# Editing an antibody Fv against an Mrr-like N-terminal domain

The Fv covered a largely helical surface of a restriction system Mrr-like N-terminal domain-containing protein from Bacilli, where an acidic patch lay beside a more hydrophobic ledge and a polar loop.

Target sequence: MAIPGFQDFMYPFLQILGDGKEHRLQDLYKELANHFQLTDDEIEETLPSGKQTVLVNRIGWTRTYLNKAGLIKVVR

Starting Fv: VH: EVQLQQSGAELVRPGASVKLSCTASGFTITLYGIHWVKQRPEQGLEWIGRIHPIIGDTEYDPSFQGKATITADTSSNTAYLELSSLTSEDTAVYYCTRRNPRYGGALDYWGQGTSVTVSS VL: DIQMTQSPASLSASVGETVTITCRASGNIYGRLAWYQQKQGKSPQLLVYNANNLADGVPSRFSGSGSGTQYSLKINSLQPEDFGSYYCQHYTNEYPWTFGGGTKLEVK

Co-folded model of the target and the binder:
């Protein structure tokens, strides 16, 4: 099964942040996984390296892209 | 080398709670689902539930709702099973195990088990 | 909930014999079935996943088969180390996951 591309995460990511509150990254993983109703297989699928899941990687790219575009602020 | 090291045996009184631990080495729990399984003396295996530690999502067998709470601490690479309001029916060995997508999502490695004895 | 019915509950056999253990699901599990071996006093170990694939290190005398709701584990030419308990389990996207009742394989 294929996890949505990082571009597909952009709109739901922004919608979650639409409340204007700070969100922990782990909570965003959960909310986005639920939004797309991801299966255990999809949540646990790893990149070829085996060091990171596809889910975490794509949400990471989404976060980076939206931050660079000025649409979100990363607070760390 | 992959290991799931479980905490030591517990002797507890009815009505108490217990929290069992399962520490992974040789892999990070953030990449796998961690499952818990109960085995009463001389009986078969019962699936309790699982956690996806990276997202914190849990799923339970309905018969363990309110009895079991599964959590994880990714910084210590440890999953936990808490059992509340203990009765003699909770006397069992409790296993943690991992779901491995490379084995089709089957449970490919099991901890050594933790014996819990509830005595009145 | 999908229930797994495993048979027989116990089985006596001699070294060198071939045995078959069966497992029936109450609904289609689409080949998402595993077999585990548990020796006395030890943790379960994965033998077969996705109905017919051997886990790494499992001897070729073990084989799994089946589809839909009916599955089996076959052990050709039993060895002394094969005695113990065997469990089937489904791991579909339909929770809860359930195990079969187990089969105790004893030396005759």
């Amino acid at each position: 099964m294929a996890i949505p591309g990082f571009q597909d995460f952009m709109y739901p990511f922004l919608q979650i942040l639409g409340d204007g509150k700070e969100h922990r990254l782990q909570d965003l993983y959960k909310e986005l996984a639920n939004h797309f109703q991801l299966t255990d297989d999809e949540i646990e699928e790893t990149l070829p390296s085996g060091k990171q899941t596809v889910l975490v990687n794509r949400i990471g790219w989404t976060r980076t892209y939206l931050n660079k575009a000025g649409l979100i602020k990363v607070v760390r | 080398e992959v290991q799931l090291q479980q905490s030591g045996a517990e002797l507890v009184r009815p009505g108490a709670s217990v929290k069992l631990s399962c520490t992974a080495s040789g892999f990070t729990i953030t990449l796998y689902g961690i499952h818990w399984v109960k085995q009463r003396p001389e009986q078969g295996l019962e699936w309790i539930g699982r956690i996806h530690p990276i997202i914190g999502d849990t799923e339970y067998d309905p018969s363990f709702q309110g009895k079991a709470t599964i959590t994880a601490d990714t910084s210590s690479n440890t999953a936990y099973l808490e059992l509340s309001s203990l009765t003699s029916e909770d006397t069992a060995v409790y296993y943690c195990t991992r779901r491995n997508p490379r084995y089709g999502g089957a449970l490919d490695y099991w901890g050594q088990g933790t014996s819990v004895t509830v005595s009145s | 909930d999908i229930q797994m019915t495993q048979s027989p509950a116990s089985l006596s056999a001699s070294v060198g014999e071939t045995v078959t253990i069966t497992c029936r699901a109450s609904g289609n599990i689409y080949g998402r079935l595993a077999w585990y071996q548990q020796k006395q006093g030890k943790s379960p170990q994965l033998l077969v996943y996705n109905a017919n694939n051997l886990a790494d290190g499992v001897p070729s005398r073990f084989s799994g088969s089946g589809s839909g709701t009916q599955y089996s584990l076959k052990i050709n030419s039993l060895q002394p180390e094969d005695f113990g308990s065997y469990y089937c389990q489904h791991y579909t996207n339909e929770y809860p996951w359930t195990f079969g009742g187990g089969t105790k394989l004893e030396v005759k």

Numbering is sequential along each chain, and binder residues are marked VH or VL. Every structure, gain, loss and neutral result described here was a computational estimate, not a measurement.

On the acidic patch, target D40, D41 and E44 formed salt bridges with the binder's arginines VH R50, VH R99 and VL R32. CDR-H2 lay against the ledge of target Y29, K30 and I43, while CDR-H1 reached the loop at target K51 and Q52.

## CDR-H1 and CDR-H2 along the target helices

The first mutant, VH Y32F, was predicted to be tolerated, with no real change. Tyrosine only grazed target E44, and so did phenylalanine, suggesting that the hydroxyl contributed little. The starting Fv remained the best design so far.

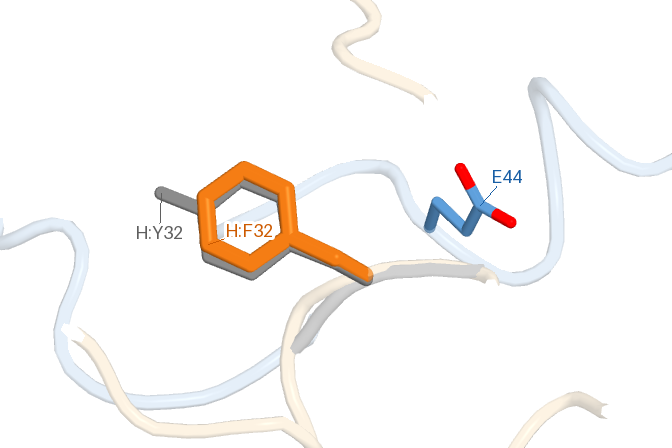
VH Y32F beside target E44, with the old side chain gray, the new one orange and target residues blue. These views use one predicted model apiece and draw its polar contacts as dashes; the discussion ignores those that don't recur across predictions.

Combining VH Y32T with VH I55W gave a predicted loss. VH Y32 had been marginal to the interface, whereas VH I55 had rested on target Y29, K30 and I43. The mutant could not be placed reliably. Tryptophan may have crowded the ledge, or threonine may have supported CDR-H1 less well than a ring, but the effects could not be separated. Neither edit was kept.

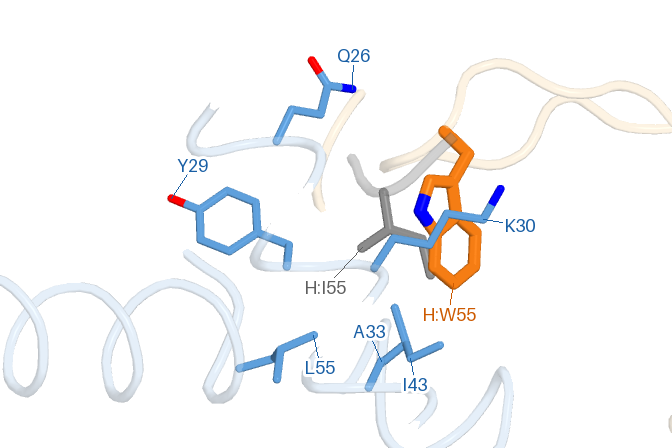
VH I55W among target Y29, K30, I43 and their neighbours.

With VH G33H, the modelled interface deteriorated sharply. The glycine backbone had hydrogen-bonded to target E44, and no trustworthy arrangement emerged for histidine. Such a close backbone approach probably left no room for a ring, and glycine stayed.

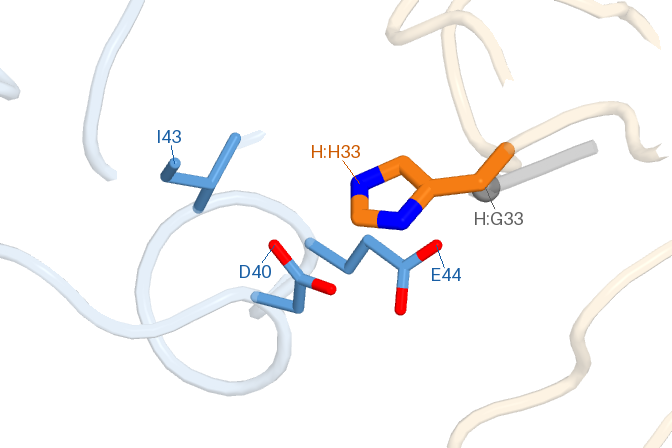
VH G33H with target D40, I43 and E44.

VH H52K was predicted to be damaging and was dropped. This CDR-H2 histidine had lain against target D40, I43 and E44, hydrogen-bonding to both acids. Lysine might seem a natural partner for them, but its pose was uncertain. A long, flexible, charged side chain may have fitted the site poorly.

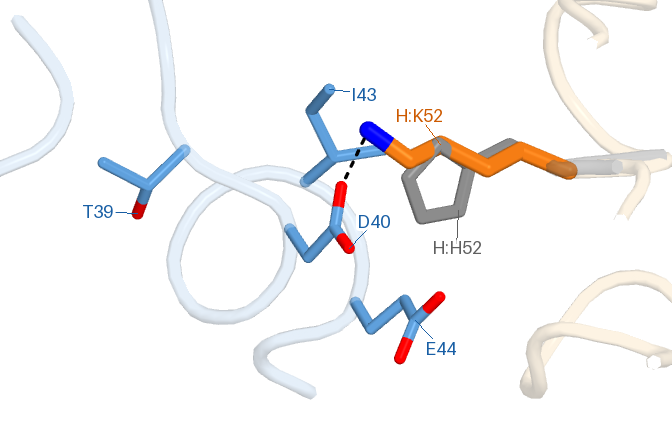
VH H52K near target T39, D40, I43 and E44.

The double mutant VH L31N and VH G33Y brought a large predicted loss and was discarded. Leucine had contacted target K51 and Q52, and glycine had approached E44; the new contacts could not be established. Bulk at VH 33 was a plausible cause, given the histidine result, although the shorter, polar asparagine may have added to the cost.

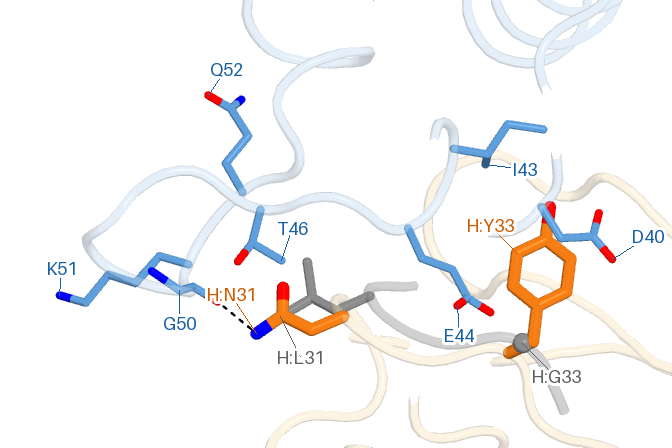
VH L31N and VH G33Y with target residues including E44, K51 and Q52.

Together, VH R50L and VH I54P were predicted to be severely damaging. VH R50 had formed a salt bridge with target D40, while VH I54 had touched Y29 and V56 and made a backbone hydrogen bond to Q26. No dependable pose was found. Leucine cannot pair with an acid and proline restricts the backbone, so either edit could have been responsible. The starting Fv still stood.

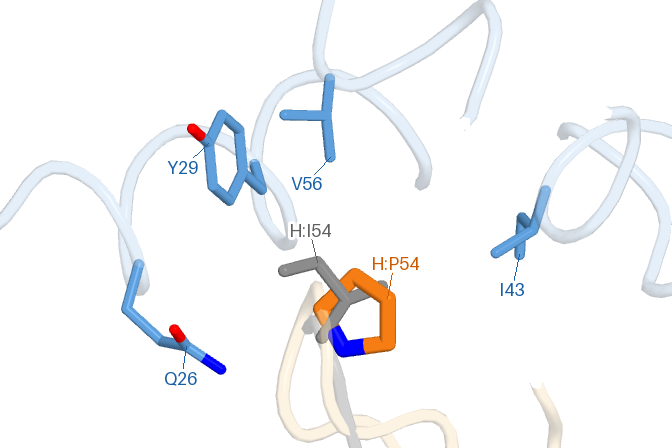
VH I54P with target Q26, Y29, I43 and V56.

## The loops around the acidic patch

VH P101L, in CDR-H3, produced a predicted gain. Proline had met only target E44, whereas leucine extended across D41, E44 and E45. Acidic side chains have nonpolar stems, and covering these may have explained the benefit, as might a freer loop backbone. The hydrogen bond from VH H52 to target D40 disappeared, apparently at an affordable cost. This mutant became the best design so far.

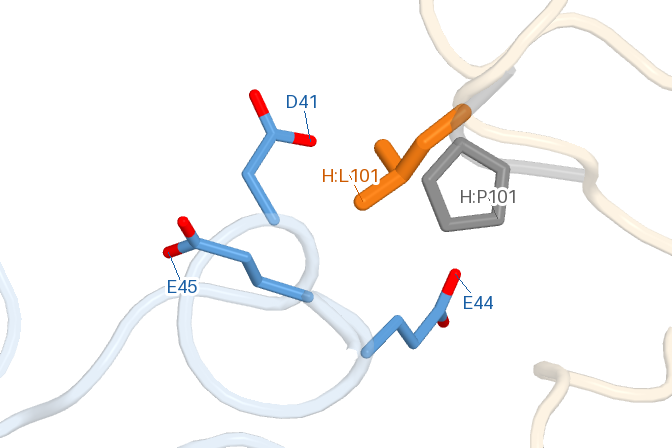
VH P101L beside target D41, E44 and E45.

On this new background, VH H52K again gave a predicted loss. Lysine touched target D40 and I43 and formed a salt bridge with D40, but gave up histidine's contacts with E44. Elsewhere, VH I55 parted from target I43, and VL N93 from target T39. The added charge pair seemingly did not make up for a disturbed fit around it, and the edit was left out.

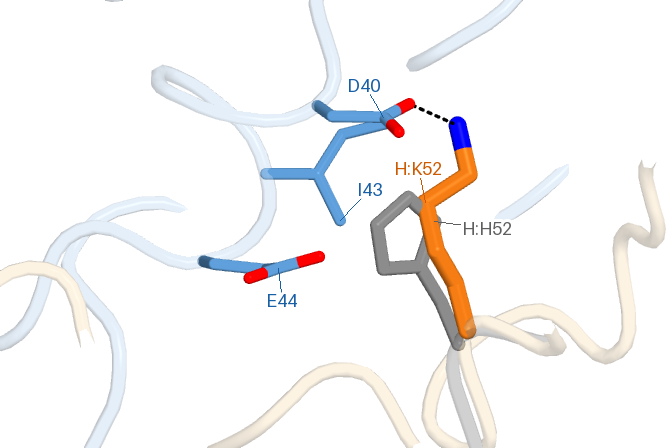
VH H52K with target D40, I43 and E44.

A steep predicted loss followed VH G33Q, so it too was set aside. Where glycine had bonded to target E44 through its backbone, glutamine yielded no reliable placement. Even a flexible, polar side chain appeared to be too much here.

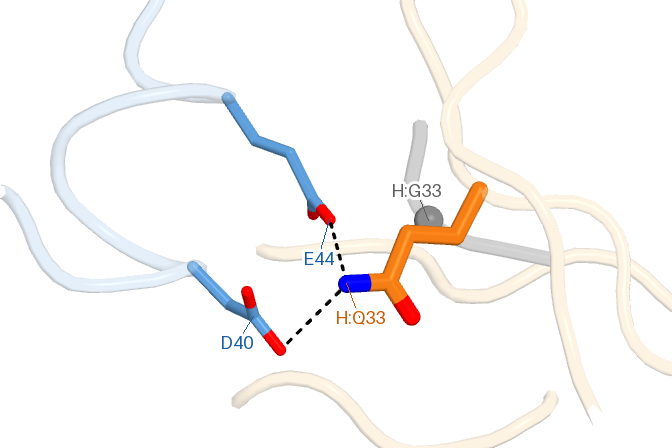
VH G33Q next to target D40 and E44.

In CDR-L3, VL N93R left the modelled interface about as good as before. Asparagine and arginine both leaned on target T39, and the new charge found no salt-bridge partner, which probably explained the neutral result. Asparagine was retained.

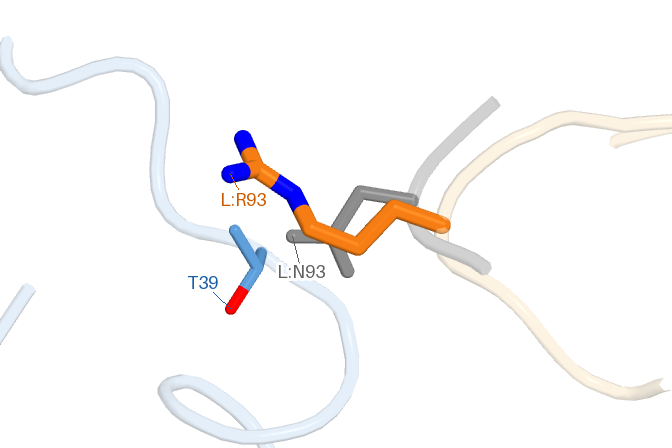
VL N93R beside target T39.

## The ledge and the neighbouring loop

The pair VH I54A and VH I55L was predicted to be advantageous. In the best design so far, VH I54 had rested against target V56; alanine merely brushed Q26 and Y29. Leucine at VH 55 kept isoleucine's partners, target Y29, K30 and I43, while the bond from VH G33 to target E44 was lost. These contacts did not explain the gain. A smaller neighbour and different branching may have let the loop settle more comfortably, but neither edit was tested alone. Both were carried forward with VH P101L.

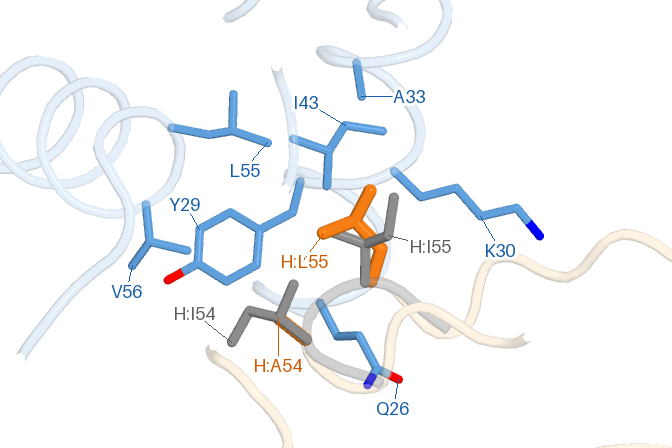
VH I54A and VH I55L with target residues including Q26, Y29, K30, I43 and V56.

The modelled interface deteriorated with VH L31P. Leucine's contacts with target K51 and Q52 gave way to a proline contact with T46. VH G33 regained its bond to target E44, and VH L55 reached the target's own L55, but these did not compensate. Losing the hold on K51 and Q52, or stiffening CDR-H1, was the likely cost, and leucine stayed.

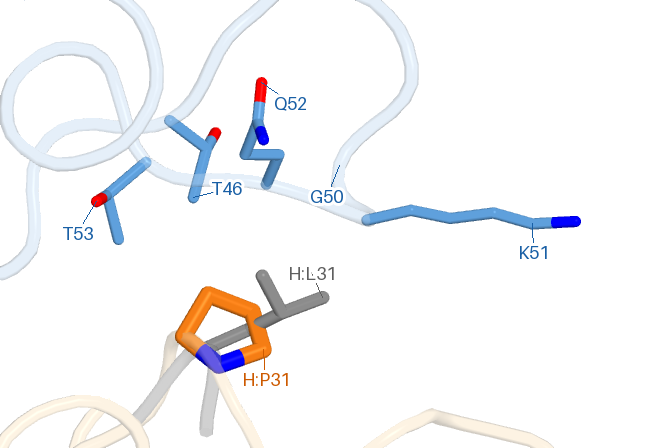
VH L31P with target T46, G50, K51, Q52 and T53.

## Side chains facing target D40 and D41

With VH H52I, the modelled interface improved. Isoleucine kept the packing against target D40 and I43 but lost histidine's packing and hydrogen bond with E44. Meanwhile, VH G33 recovered its backbone bond to target E44, and VH D57 gained a salt bridge with target K30. Considered alongside the lysine mutants, this suggested that a compact, uncharged fit beside I43 mattered more than direct polar bonds from VH 52. The edit joined the best design so far.

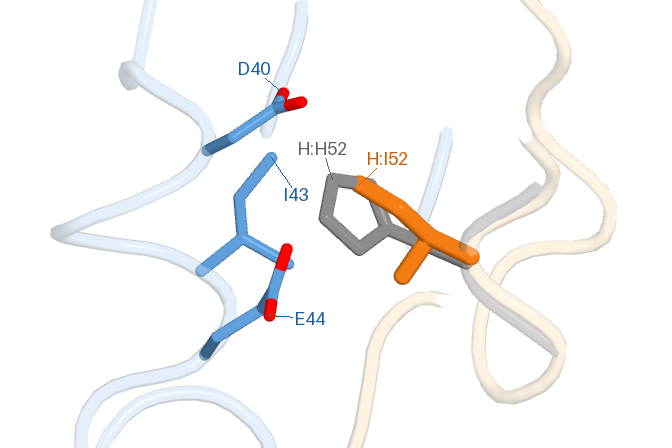
VH H52I among target D40, I43 and E44.

VH G33R was predicted to be highly damaging and was not adopted. Glycine's backbone had been bonded to target E44, and the arginine mutant could not be positioned with confidence, despite the nearby acids. As with histidine and glutamine, a lack of space or a need for glycine's backbone freedom seemed the likeliest reason.

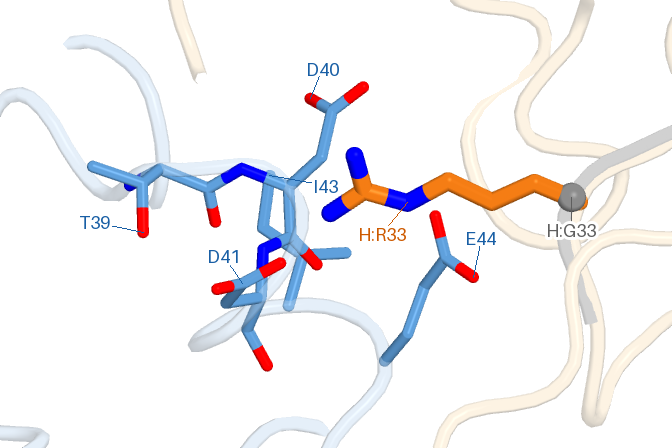
VH G33R laid onto the earlier design's pose, with target T39, D40, D41, I43 and E44.

The CDR-L1 edit VL R32K was predicted to be tolerated, without benefit. Arginine had formed a salt bridge with target D41, which lysine scarcely reached. That bridge therefore looked dispensable, perhaps because the positive charge remained and VH R99 also paired with D41. Arginine was left in place.

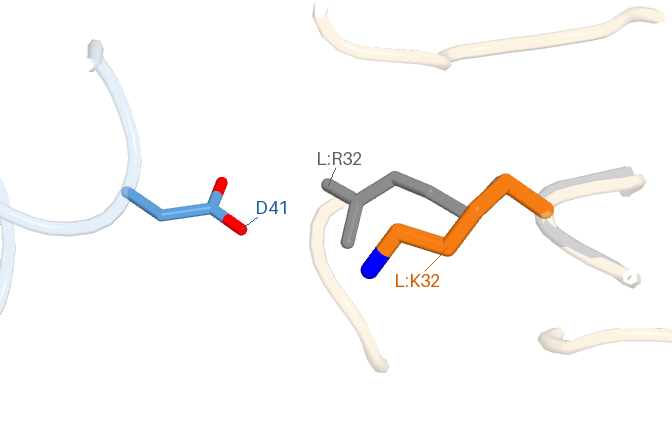
VL R32K beside target D41.

## The whole interface

The best design overall carried VH H52I, I54A, I55L and P101L, with VL unchanged. It showed a large predicted gain over the starting Fv, although its interface was modelled with only moderate confidence.

Final Fv: VH: EVQLQQSGAELVRPGASVKLSCTASGFTITLYGIHWVKQRPEQGLEWIGRIIPALGDTEYDPSFQGKATITADTSSNTAYLELSSLTSEDTAVYYCTRRNLRYGGALDYWGQGTSVTVSS VL: DIQMTQSPASLSASVGETVTITCRASGNIYGRLAWYQQKQGKSPQLLVYNANNLADGVPSRFSGSGSGTQYSLKINSLQPEDFGSYYCQHYTNEYPWTFGGGTKLEVK

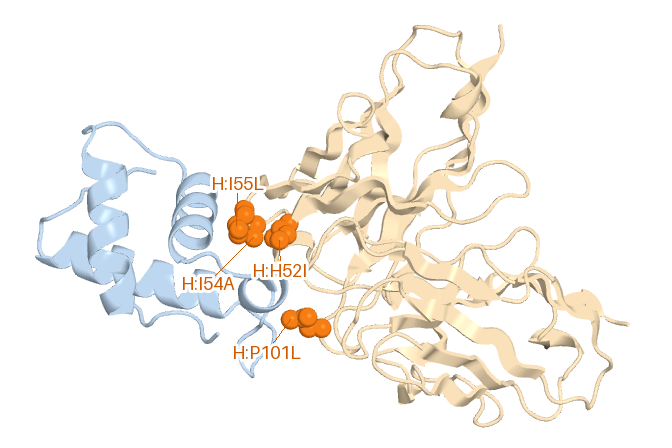
The final complex, with the target pale blue, the binder pale orange and side chains that differ from the start as orange spheres.

The predictions favored aliphatic packing set among charged partners. That meant leucine at VH 101 across target D41, E44 and E45, isoleucine at VH 52 against D40 and I43, and leucine at VH 31 against K51 and Q52. On the ledge, leucine at VH 55 and alanine at VH 54 were favored as a pair. Salt bridges joined VH R50 to target D40, VH R99 to D41 and E44, and VH D57 to K30, while VL Y95 hydrogen-bonded to D40, though none of these binder residues was edited alone.

The clearest predicted preference was for glycine at VH 33, close to target E44. The single swaps at VH 32, VL 32 and VL 93 made little difference. The predictions argued against a bulky residue at VH 33, lysine at VH 52 and proline at VH 31, and against the VH pairs Y32T with I55W and R50L with I54P. Acidic as this surface was, they favored keeping the existing charges and refining the nonpolar fit over adding more positive charge.